Designing an antibody Fv against a mycobacterial PknH-like extracellular domain-containing protein

Target sequence: MASEPGDNNDHWVNQAVVSFPSAAKASSFVETTAGKWKNCAGKTVTVTNKSKTYRWTFAQVVGSPPRITMLETQEGAEGWECQRAMSVANNVIVDINSCGYHITDQGGALVDKIHKETKY

Starting antibody: VH: EVQLVESGGGLVQPGGSLRLSCAASGFTIKYALIHWVRQAPGKGLEWVAYILPDLDLTDYADSVKGRFTISADTSKNTAYLQMNSLRAEDTAVYYCARDRKRKNGEVYNALAYWGQGTLVTVSS VL: DIQMTQSPSSLSASVGDRVTITCRASQDGYGFRAWYQQKPGKAPKLLIYSTDNLQSGVPSRFSGSGSGTDFTLTISSLQPEDFATYYCQQKYYSEFTFGQGTKVEIK

Predicted starting complex, target first:
């Protein structure tokens, strides 16, 4: 997980805006993604990257297509969390991962703002 | 205890400017969505703007975009609404409000905490 | 852009009556629906959040329901202290929109 230098908090944001060939295909992607996120809800998953091992505990999926979020908490990391947020409008998906020690709704707020301003 | 206290309202002439303050206590505004909502005399509620200070993320109602600027000073735990080019239709009680407290990763986007409001009167 | 229409704009009812207030939005806010009570000279008070969840400290006679573009507030047994104006609210993406209000008068 990346960190930013700051006063008293680090935070990290990754964002993607993806255009699909049709609204139906974009909606189908979010439906499939919601199902995948629900399979992880309540579980702790081990992720290994370049011989480093990280454990993430997943909360419940909040909302349903076309707008879903999920909180992920890193085990043993003093409260480091990521909010994954994904939303679709027409054929465009916005996918945000917002991380830090004081995550509230940074990811959700960001997907909402980006969709309002993208106009497809 | 969450508290929001507005100040800075008053009488101002059309075309004038005014800055409202929303002093928060019982939580840090850095990680909250802080809103301004106004209510003209005898009228309903109208959302004006919000800020999420952590990301400096803002949005505005079309009726005030370009004239009003929301900002925050996290060191003073205070949000501000700078109102420029004021018009008679901006006359209202201005409320500061905060989103409902998150629990277990849930976010509700409903305004659970409100100040008592500050009156802005725009008249010649 | 979002239009919010509350029905009725006012009503008069007796203590004990079941009261229903309806809100219709031009766009589906996908679960970010709330209801507020406001008494004269006071700030609004949150009653219902996320369509059907009762805010802490709000009497259980208040309930919310709805889906899509239509949602309702129900007061199952109207009390004298329920004289107030009620507002619906929706969030559609980053836009917050309130209905125009429903004034409830007790006979």
């Amino acid at each position: 997980m990346a960190s930013e230098p700051g006063d008293n908090n680090d935070h990290w944001v990754n964002q993607a805006v993806v255009s699909f060939p049709s609204a139906a295909k974009a909606s189908s992607f979010v439906e499939t993604t919601a199902g995948k996120w629900k399979n992880c809800a309540g579980k702790t998953v081990t992720v290994t990257n370049k011989s480093k091992t990280y454990r993430w505990t997943f909360a419940q999926v909040v909302g349903s297509p076309p707008r879903i979020t999920m909180l992920e908490t890193q085990e043993g990391a003093e409260g480091w969390e990521c909010q994954r947020a994904m939303s679709v409008a027409n054929n465009v998906i916005v996918d945000i991962n917002s991380c830090g020690y004081h995550i509230t709704d940074q990811g959700g707020a960001l997907v909402d703002k980006i969709h309002k301003e993208t106009k497809y | 205890e969450v508290q929001l206290v507005e100040s800075g309202g008053g009488l101002v002439q059309p075309g004038g400017s005014l800055r409202l303050s929303c002093a928060a206590s019982g939580f840090t505004i850095k990680y909250a969505l802080i809103h301004w909502v106004r209510q003209a005399p005898g009228k309903g509620l109208e959302w004006v703007a919000y800020i999420l200070p952590d990301l400096d993320l803002t949005d505005y109602a079309d009726s005030v975009k370009g004239r009003f600027t929301i900002s925050a000073d996290t060191s003073k735990n205070t949000a501000y609404l700078q109102m420029n080019s004021l018009r008679a239709e901006d006359t209202a009680v201005y409320y500061c409000a905060r989103d409902r407290k998150r629990k277990n990763g849930e976010v509700y986007n409903a305004l659970a905490y409100w100040g008592q409001g500050t009156l802005v009167t725009v008249s010649s | 852009d979002i239009q919010m229409t509350q029905s009725p704009s006012s009503l008069s009812a007796s203590v004990g009556d079941r009261v229903t207030i309806t809100c219709r939005a031009s766009q589906d806010g996908y679960g970010f629906r709330a209801w507020y009570q406001q008494k004269p000279g006071k700030a609004p008070k949150l009653l219902i959040y996320s369509t059907d969840n009762l805010q802490s400290g709000v009497p259980s006679r208040f309930s919310g329901s709805g889906s899509g573009t239509d949602f309702t507030l129900t007061i199952s047994s109207l009390q004298p202290e329920d004289f107030a104006t009620y507002y619906c609210q929706q969030k559609y993406y980053s836009e917050f929109t309130f209905g125009q209000g429903t004034k409830v008068e007790i006979k």

The site centered on a target loop, His102 to Asp105, and the following helix, Gln106 to Lys116. Heavy-chain CDR-H1 and CDR-H3 met the loop, while CDR-H2 lay along the helix. Light-chain CDR-L3 covered the far end of the helix, and CDR-L1 reached target Pro66 and Arg67. Numbering is sequential along each chain.

All structures and outcomes here came from computational prediction, not from experiment.

1. The first mutant combined heavy-chain Y31M and L55F with light-chain Y93I and S94D. The original heavy-chain pair touched target His102, Thr104, His11 and Gln106, and the light-chain pair touched target Asp112 and His115. The combination was computed to be strongly unfavorable. No reliable pose emerged, perhaps because both ends of the interface were disturbed at once.

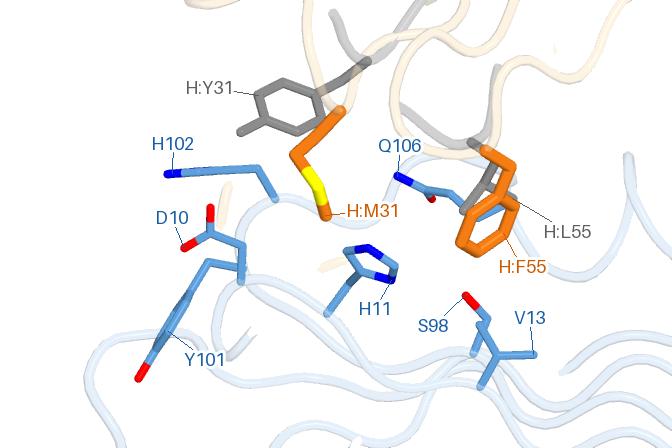
Heavy-chain Y31M and L55F, with old side chains in gray, new ones in orange, and target residues including His11, His102 and Gln106 in blue. These views use one predicted model apiece and draw its polar contacts as dashes; a bond that most other predictions lack is treated as absent in the text.

2. Heavy-chain T58S changed a residue whose backbone hydrogen-bonded to target Lys113. It was predicted to improve binding, and this mutant became the working design. Serine kept the same bond, so the contacts did not explain the gain.

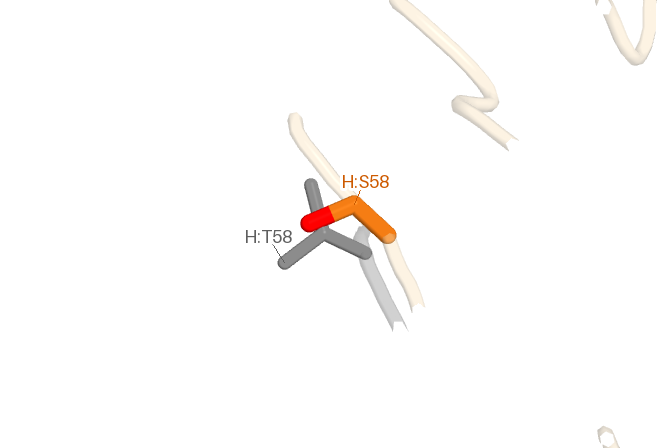
Heavy-chain T58S, with no target residue near enough to show.

3. Heavy-chain Y50R, D54Y and G105L came with light-chain E95D. Heavy-chain Asp54 had hydrogen-bonded to target His11 and Gln106, while the other three made little or no contact. These changes were expected to hurt greatly. The antibody could not be placed with confidence; losing the aspartate's bonds was one possible cause.

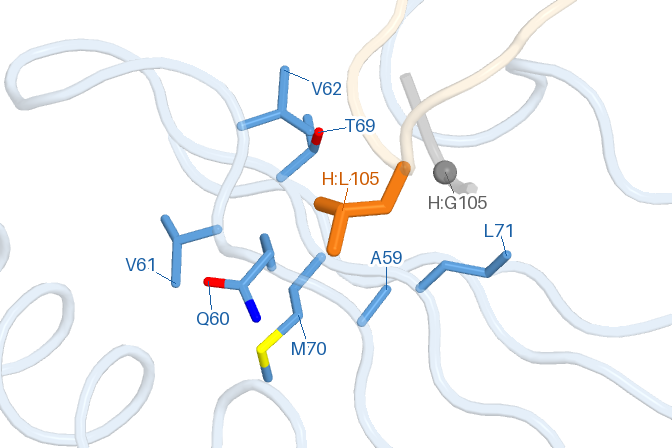
Heavy-chain G105L overlaid on the earlier pose, near target Val62 and Leu71.

4. This mutant carried heavy-chain Y31F, L33F and R102I and light-chain S94Y. Heavy-chain Tyr31 and Arg102 had held the target loop from His102 to Thr104, and the other two only grazed the target. Predicted binding was about unchanged, so the working design stayed. In a shifted pose, heavy-chain Phe31 kept the tyrosine's contacts, heavy-chain Phe33 met target Asp105 and Ala109, and light-chain Tyr94 hydrogen-bonded to that aspartate. Such gains may have offset the arginine's lost bond to the backbone of target Ile103.

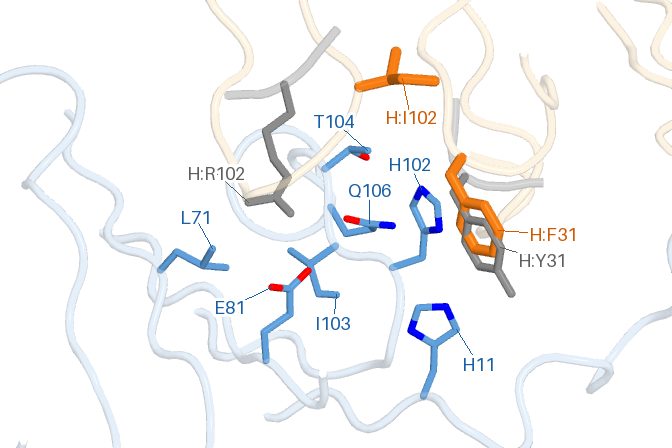
Heavy-chain Y31F and R102I beside target His102, Ile103 and Thr104.

5. Heavy-chain Y31N, N104Y and G105M were joined by light-chain Y30I. The heavy-chain tyrosine had rested on target His102 and the light-chain one on target Pro66; the CDR-H3 pair brushed target Ala59, Val62 and Leu71. The set was predicted to impair binding severely. Yet most contacts survived, and heavy-chain Asn31 added a hydrogen bond to target Gln106. The contacts left the loss unexplained, although the two original aromatic rings may have packed better.

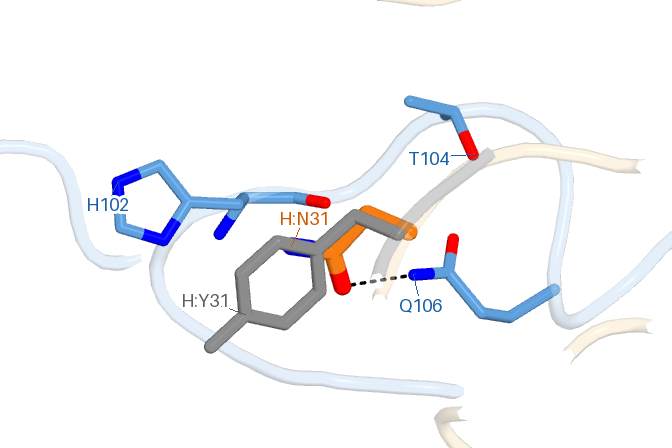
Heavy-chain Y31N with target His102, Thr104 and Gln106.

6. Heavy-chain L52F enlarged a side chain lying against target Gln106. The change was computed to be unfavorable. The ring also reached target Asp105 and Ala109, but heavy-chain Leu55 lost contact with target His11, suggesting that the bulk unsettled CDR-H2 in this background.

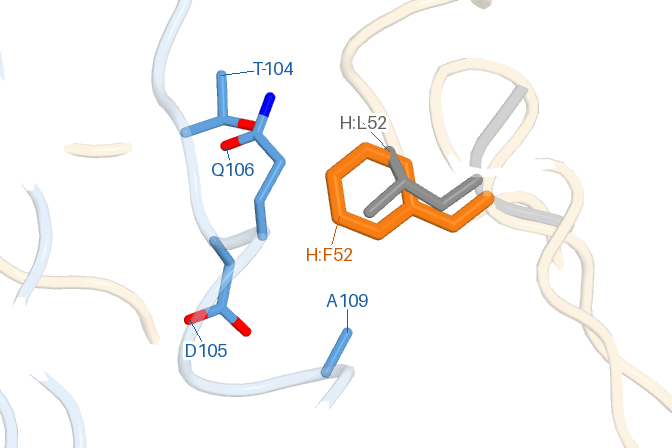
Heavy-chain L52F with target Asp105, Gln106 and Ala109.

7. Next came heavy-chain L52S, L57I and N109W with light-chain Y93T. The leucines had covered target Gln106, Ala109 and Leu110, the asparagine grazed target Asp105, and the tyrosine lay on target His115. The mutant was computed to be highly unfavorable and gave no trustworthy pose. Shrinking or reshaping three side chains along the helix plausibly removed needed packing.

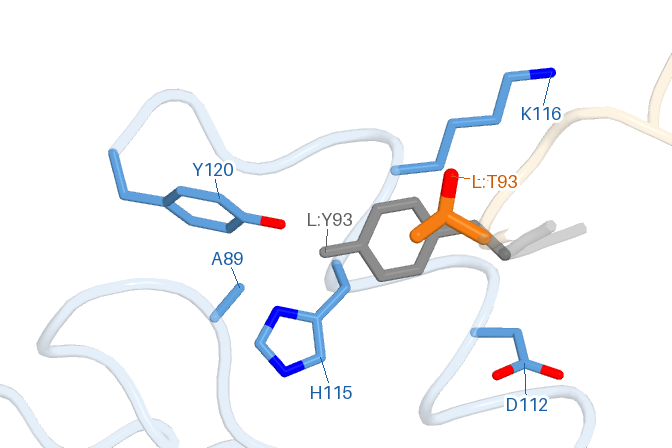
Light-chain Y93T overlaid on the earlier pose, near target Asp112, His115 and Lys116.

8. Heavy-chain Y31M, L55V, D59V and E106M were made together. The tyrosine had held the target loop, the leucine touched target His11, Gln106 and Leu110, the aspartate formed a salt bridge with target Lys116, and the glutamate skimmed target Val62. The changes were expected to hurt badly. The antibody adopted a different pose, with heavy-chain Met31 on target Asp10 and Tyr101 and heavy-chain Met106 on target Tyr54 and Trp56. Probably too few of the original anchors remained.

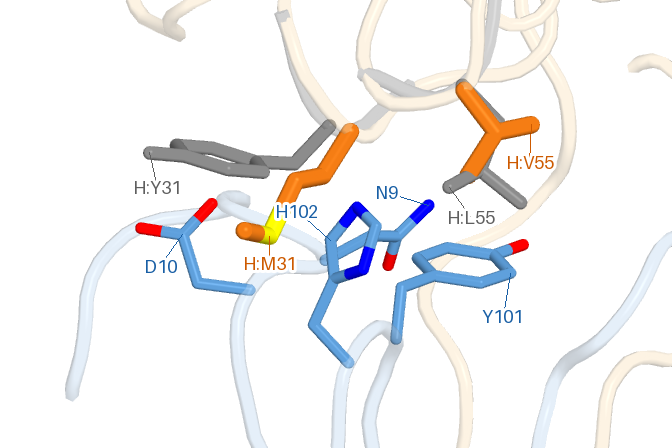
Heavy-chain Y31M and L55V near target Asp10, Tyr101 and His102, with the old binder overlaid on the new pose.

9. Heavy-chain Y50W replaced a ring that scarcely reached target Ala109. It was computed to be neutral and was not kept. Tryptophan remained just as peripheral, and salt bridges gained elsewhere, to target Asp10 and Lys116, brought no evident benefit.

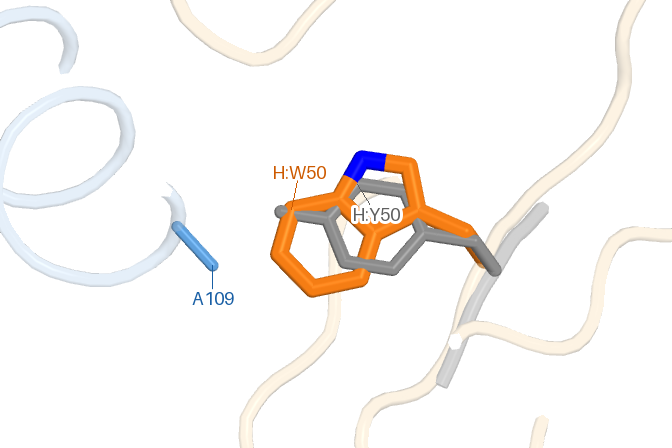
Heavy-chain Y50W beside target Ala109.

10. This mutant combined heavy-chain A32P, L33Y, L52F and V107P. In that order, the old residues made no steady contact, grazed target Asp105, lay on target Gln106 and lay on target Asp105. Together the changes were predicted to improve binding, and all entered the working design. Heavy-chain Tyr33 hydrogen-bonded to target Asp105, heavy-chain Phe52 spanned target Asp105, Gln106 and Ala109, and heavy-chain Pro107 met target Val62, although CDR-H2 lost contacts with target His11 and Lys113. Since L52F alone had been unfavorable, its partners probably accommodated or outweighed it.

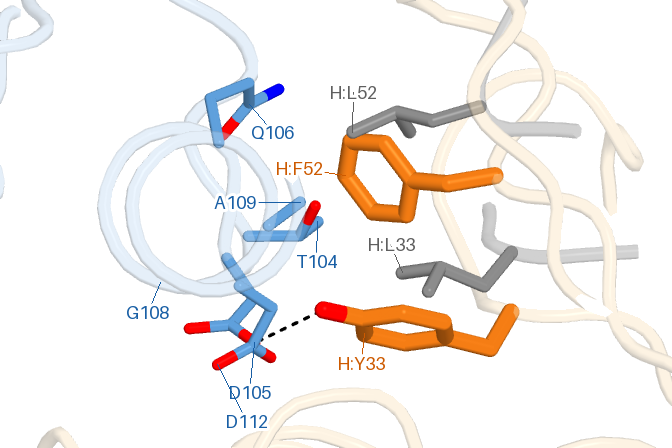
Heavy-chain L52F and L33Y with target Asp105, Gln106 and Ala109.

11. Heavy-chain E106V replaced a glutamate with no stable target contact. It was expected neither to help nor to hurt, and was set aside. Valine reached target Val62, but this small hydrophobic contact was apparently insufficient alone.

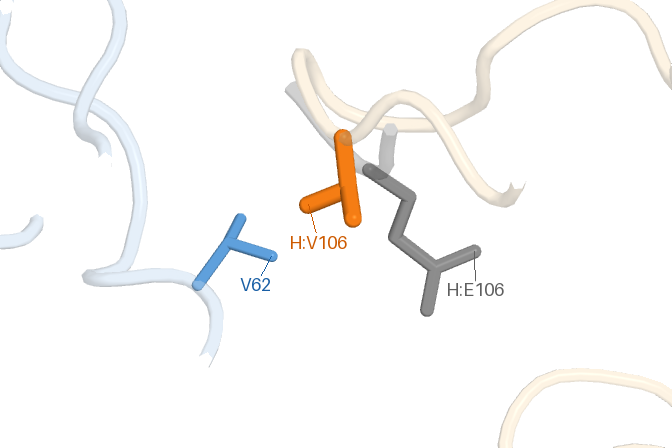
Heavy-chain E106V beside target Val62.

12. Heavy-chain P32A, Y33L and S58T restored starting residues, alongside heavy-chain P107I. The tyrosine had bonded to target Asp105, the serine's backbone by then to target Lys116, and heavy-chain Pro107 touched target Val62. This was predicted to impair binding sharply. The pose shifted, heavy-chain Ile107 met target Asp105, and heavy-chain Leu33 made no steady contact. Losing the tyrosine's bond while retaining heavy-chain Phe52 may have contributed.

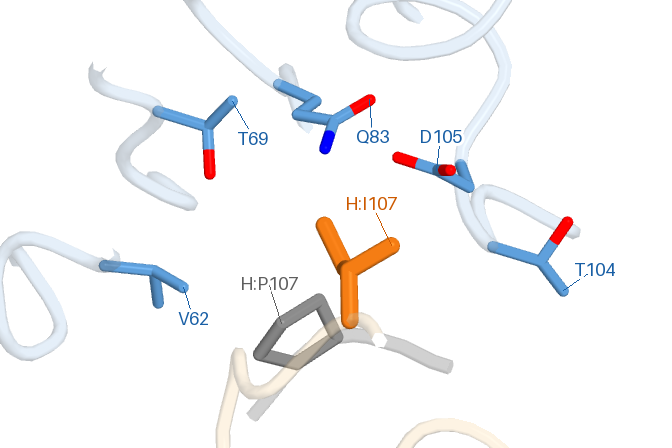
Heavy-chain P107I with target Val62, Thr104 and Asp105.

13. Heavy-chain Y31L, F52L, D54G and P107K altered residues that touched the target loop, the first turn of the helix and target Val62. The result was computed to be very unfavorable, with no dependable pose. Removing two rings and a hydrogen bond to target Gln106 likely stripped too much from the center of the interface.

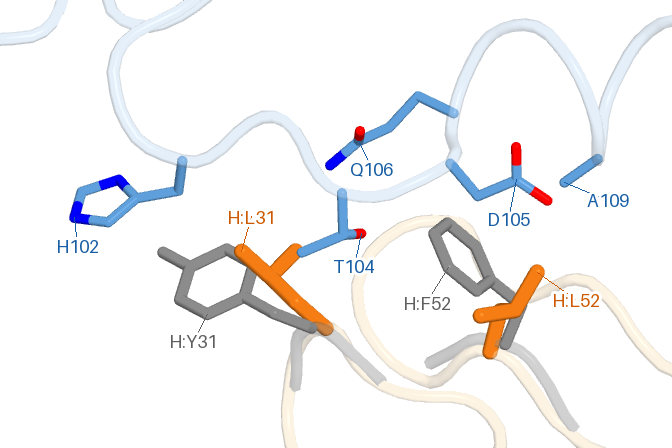
Heavy-chain Y31L and F52L overlaid on the earlier pose, near target His102, Asp105 and Gln106.

14. Heavy-chain D99N, R100M, K101E and E106V changed charged CDR-H3 residues, none in steady contact with the target. The set was expected to help and was carried into the working design. Only the valine touched the target, at Val62. Elsewhere, hydrogen bonds to target His11 and Lys113 returned, and heavy-chain Tyr33 reached target Ala109. Because E106V alone had been neutral, the other changes may have acted indirectly through loop shape or charge.

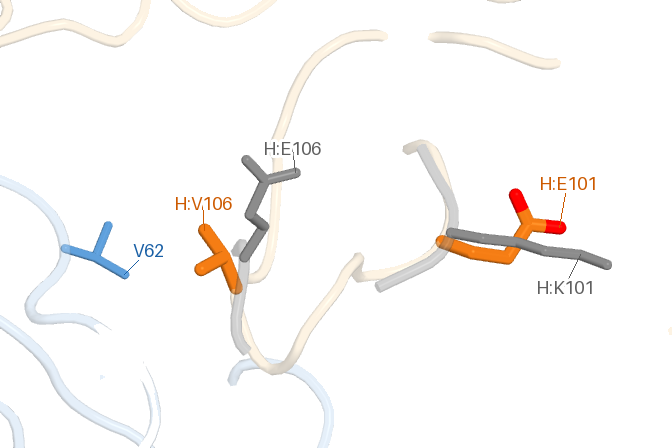
Heavy-chain E106V and K101E with target Val62.

15. Heavy-chain N109Y accompanied light-chain R33L, D52S and S94Y. The asparagine had grazed target Asp105 and the serine lay on target Asp112; the others had no steady contact. The mutant was computed to be about neutral and was not adopted. Heavy-chain Tyr109 hydrogen-bonded to target Arg67 and Asp105, and light-chain Tyr94 met target Lys116. Contacts lost elsewhere, with target His11 and Arg67, may have cancelled these gains.

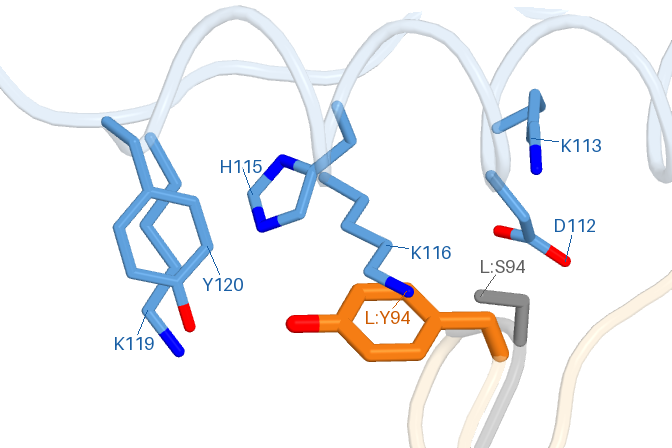
Light-chain S94Y near target Asp112 and Lys116.

16. Heavy-chain Y31R, D54K and L55F were paired with light-chain Y93E. The heavy-chain residues had engaged target His102, Thr104, His11 and Gln106, and the light-chain tyrosine lay against target Arg67, Asp112 and His115. The changes were predicted to impair binding greatly. The pose was uncertain, but exchanging rings for charges, including a glutamate near target Asp112, was a plausible cause.

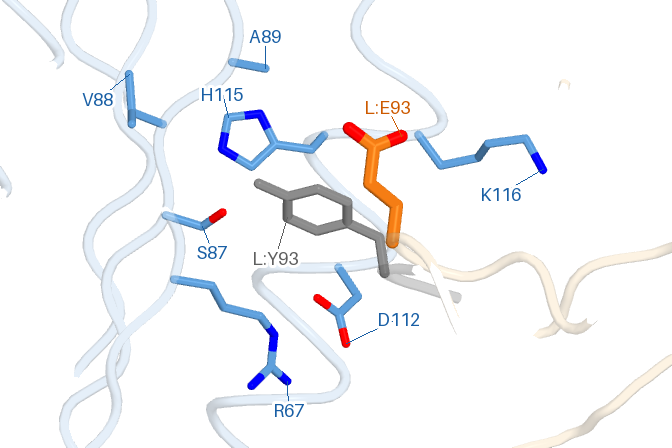
Light-chain Y93E with target Arg67, Asp112 and His115.

17. Heavy-chain Y33W replaced the tyrosine that hydrogen-bonded to target Asp105 and lay against it and target Ala109. This change was expected to hurt. Tryptophan kept only the alanine contact, suggesting that a ring alone was insufficient and that a well-placed hydroxyl suited the carboxylate.

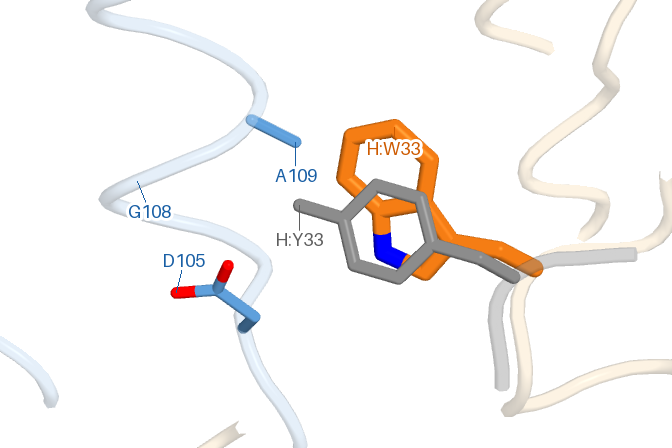
Heavy-chain Y33W with target Asp105, Gly108 and Ala109.

The best design overall was mutant 14: VH: EVQLVESGGGLVQPGGSLRLSCAASGFTIKYPYIHWVRQAPGKGLEWVAYIFPDLDLSDYADSVKGRFTISADTSKNTAYLQMNSLRAEDTAVYYCARNMERKNGVPYNALAYWGQGTLVTVSS VL: DIQMTQSPSSLSASVGDRVTITCRASQDGYGFRAWYQQKPGKAPKLLIYSTDNLQSGVPSRFSGSGSGTDFTLTISSLQPEDFATYYCQQKYYSEFTFGQGTKVEIK

It carried heavy-chain A32P, L33Y, L52F, T58S, D99N, R100M, K101E, E106V and V107P, with the light chain unchanged. Its interface was modelled with confidence, and its predicted binding was far better than at the start.

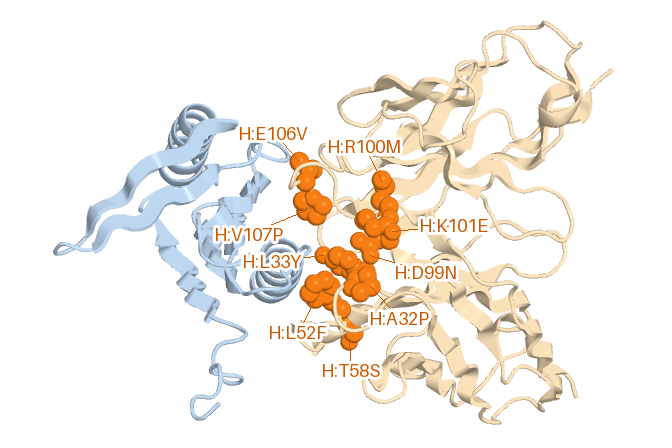
The final complex, with the target in pale blue, the binder in pale orange and side chains that differ from the start as orange spheres.

Against this target, the predictions favored aromatic packing and well-placed hydrogen bonds where the loop entered the helix. The clearest case was heavy-chain Tyr33, bonded to target Asp105 and resting on target Ala109. Neighboring heavy-chain Phe52 was favored only in combination. Heavy-chain Ser58 and a CDR-H3 with fewer charged residues were also preferred, for less evident reasons.

The predictions further favored keeping an aromatic ring at heavy-chain 31 against target His102, heavy-chain Asp54 as a hydrogen-bond acceptor for target Gln106, heavy-chain Leu55 and Leu57 along the helix, heavy-chain Asp59 opposite target Lys116, and light-chain Tyr93 on target His115. These positions were changed only in groups, so their individual importance remained uncertain. Extra contacts at the margins did little by themselves, and the main thing to avoid was replacing several central anchors at once, particularly trading their rings for smaller or charged side chains.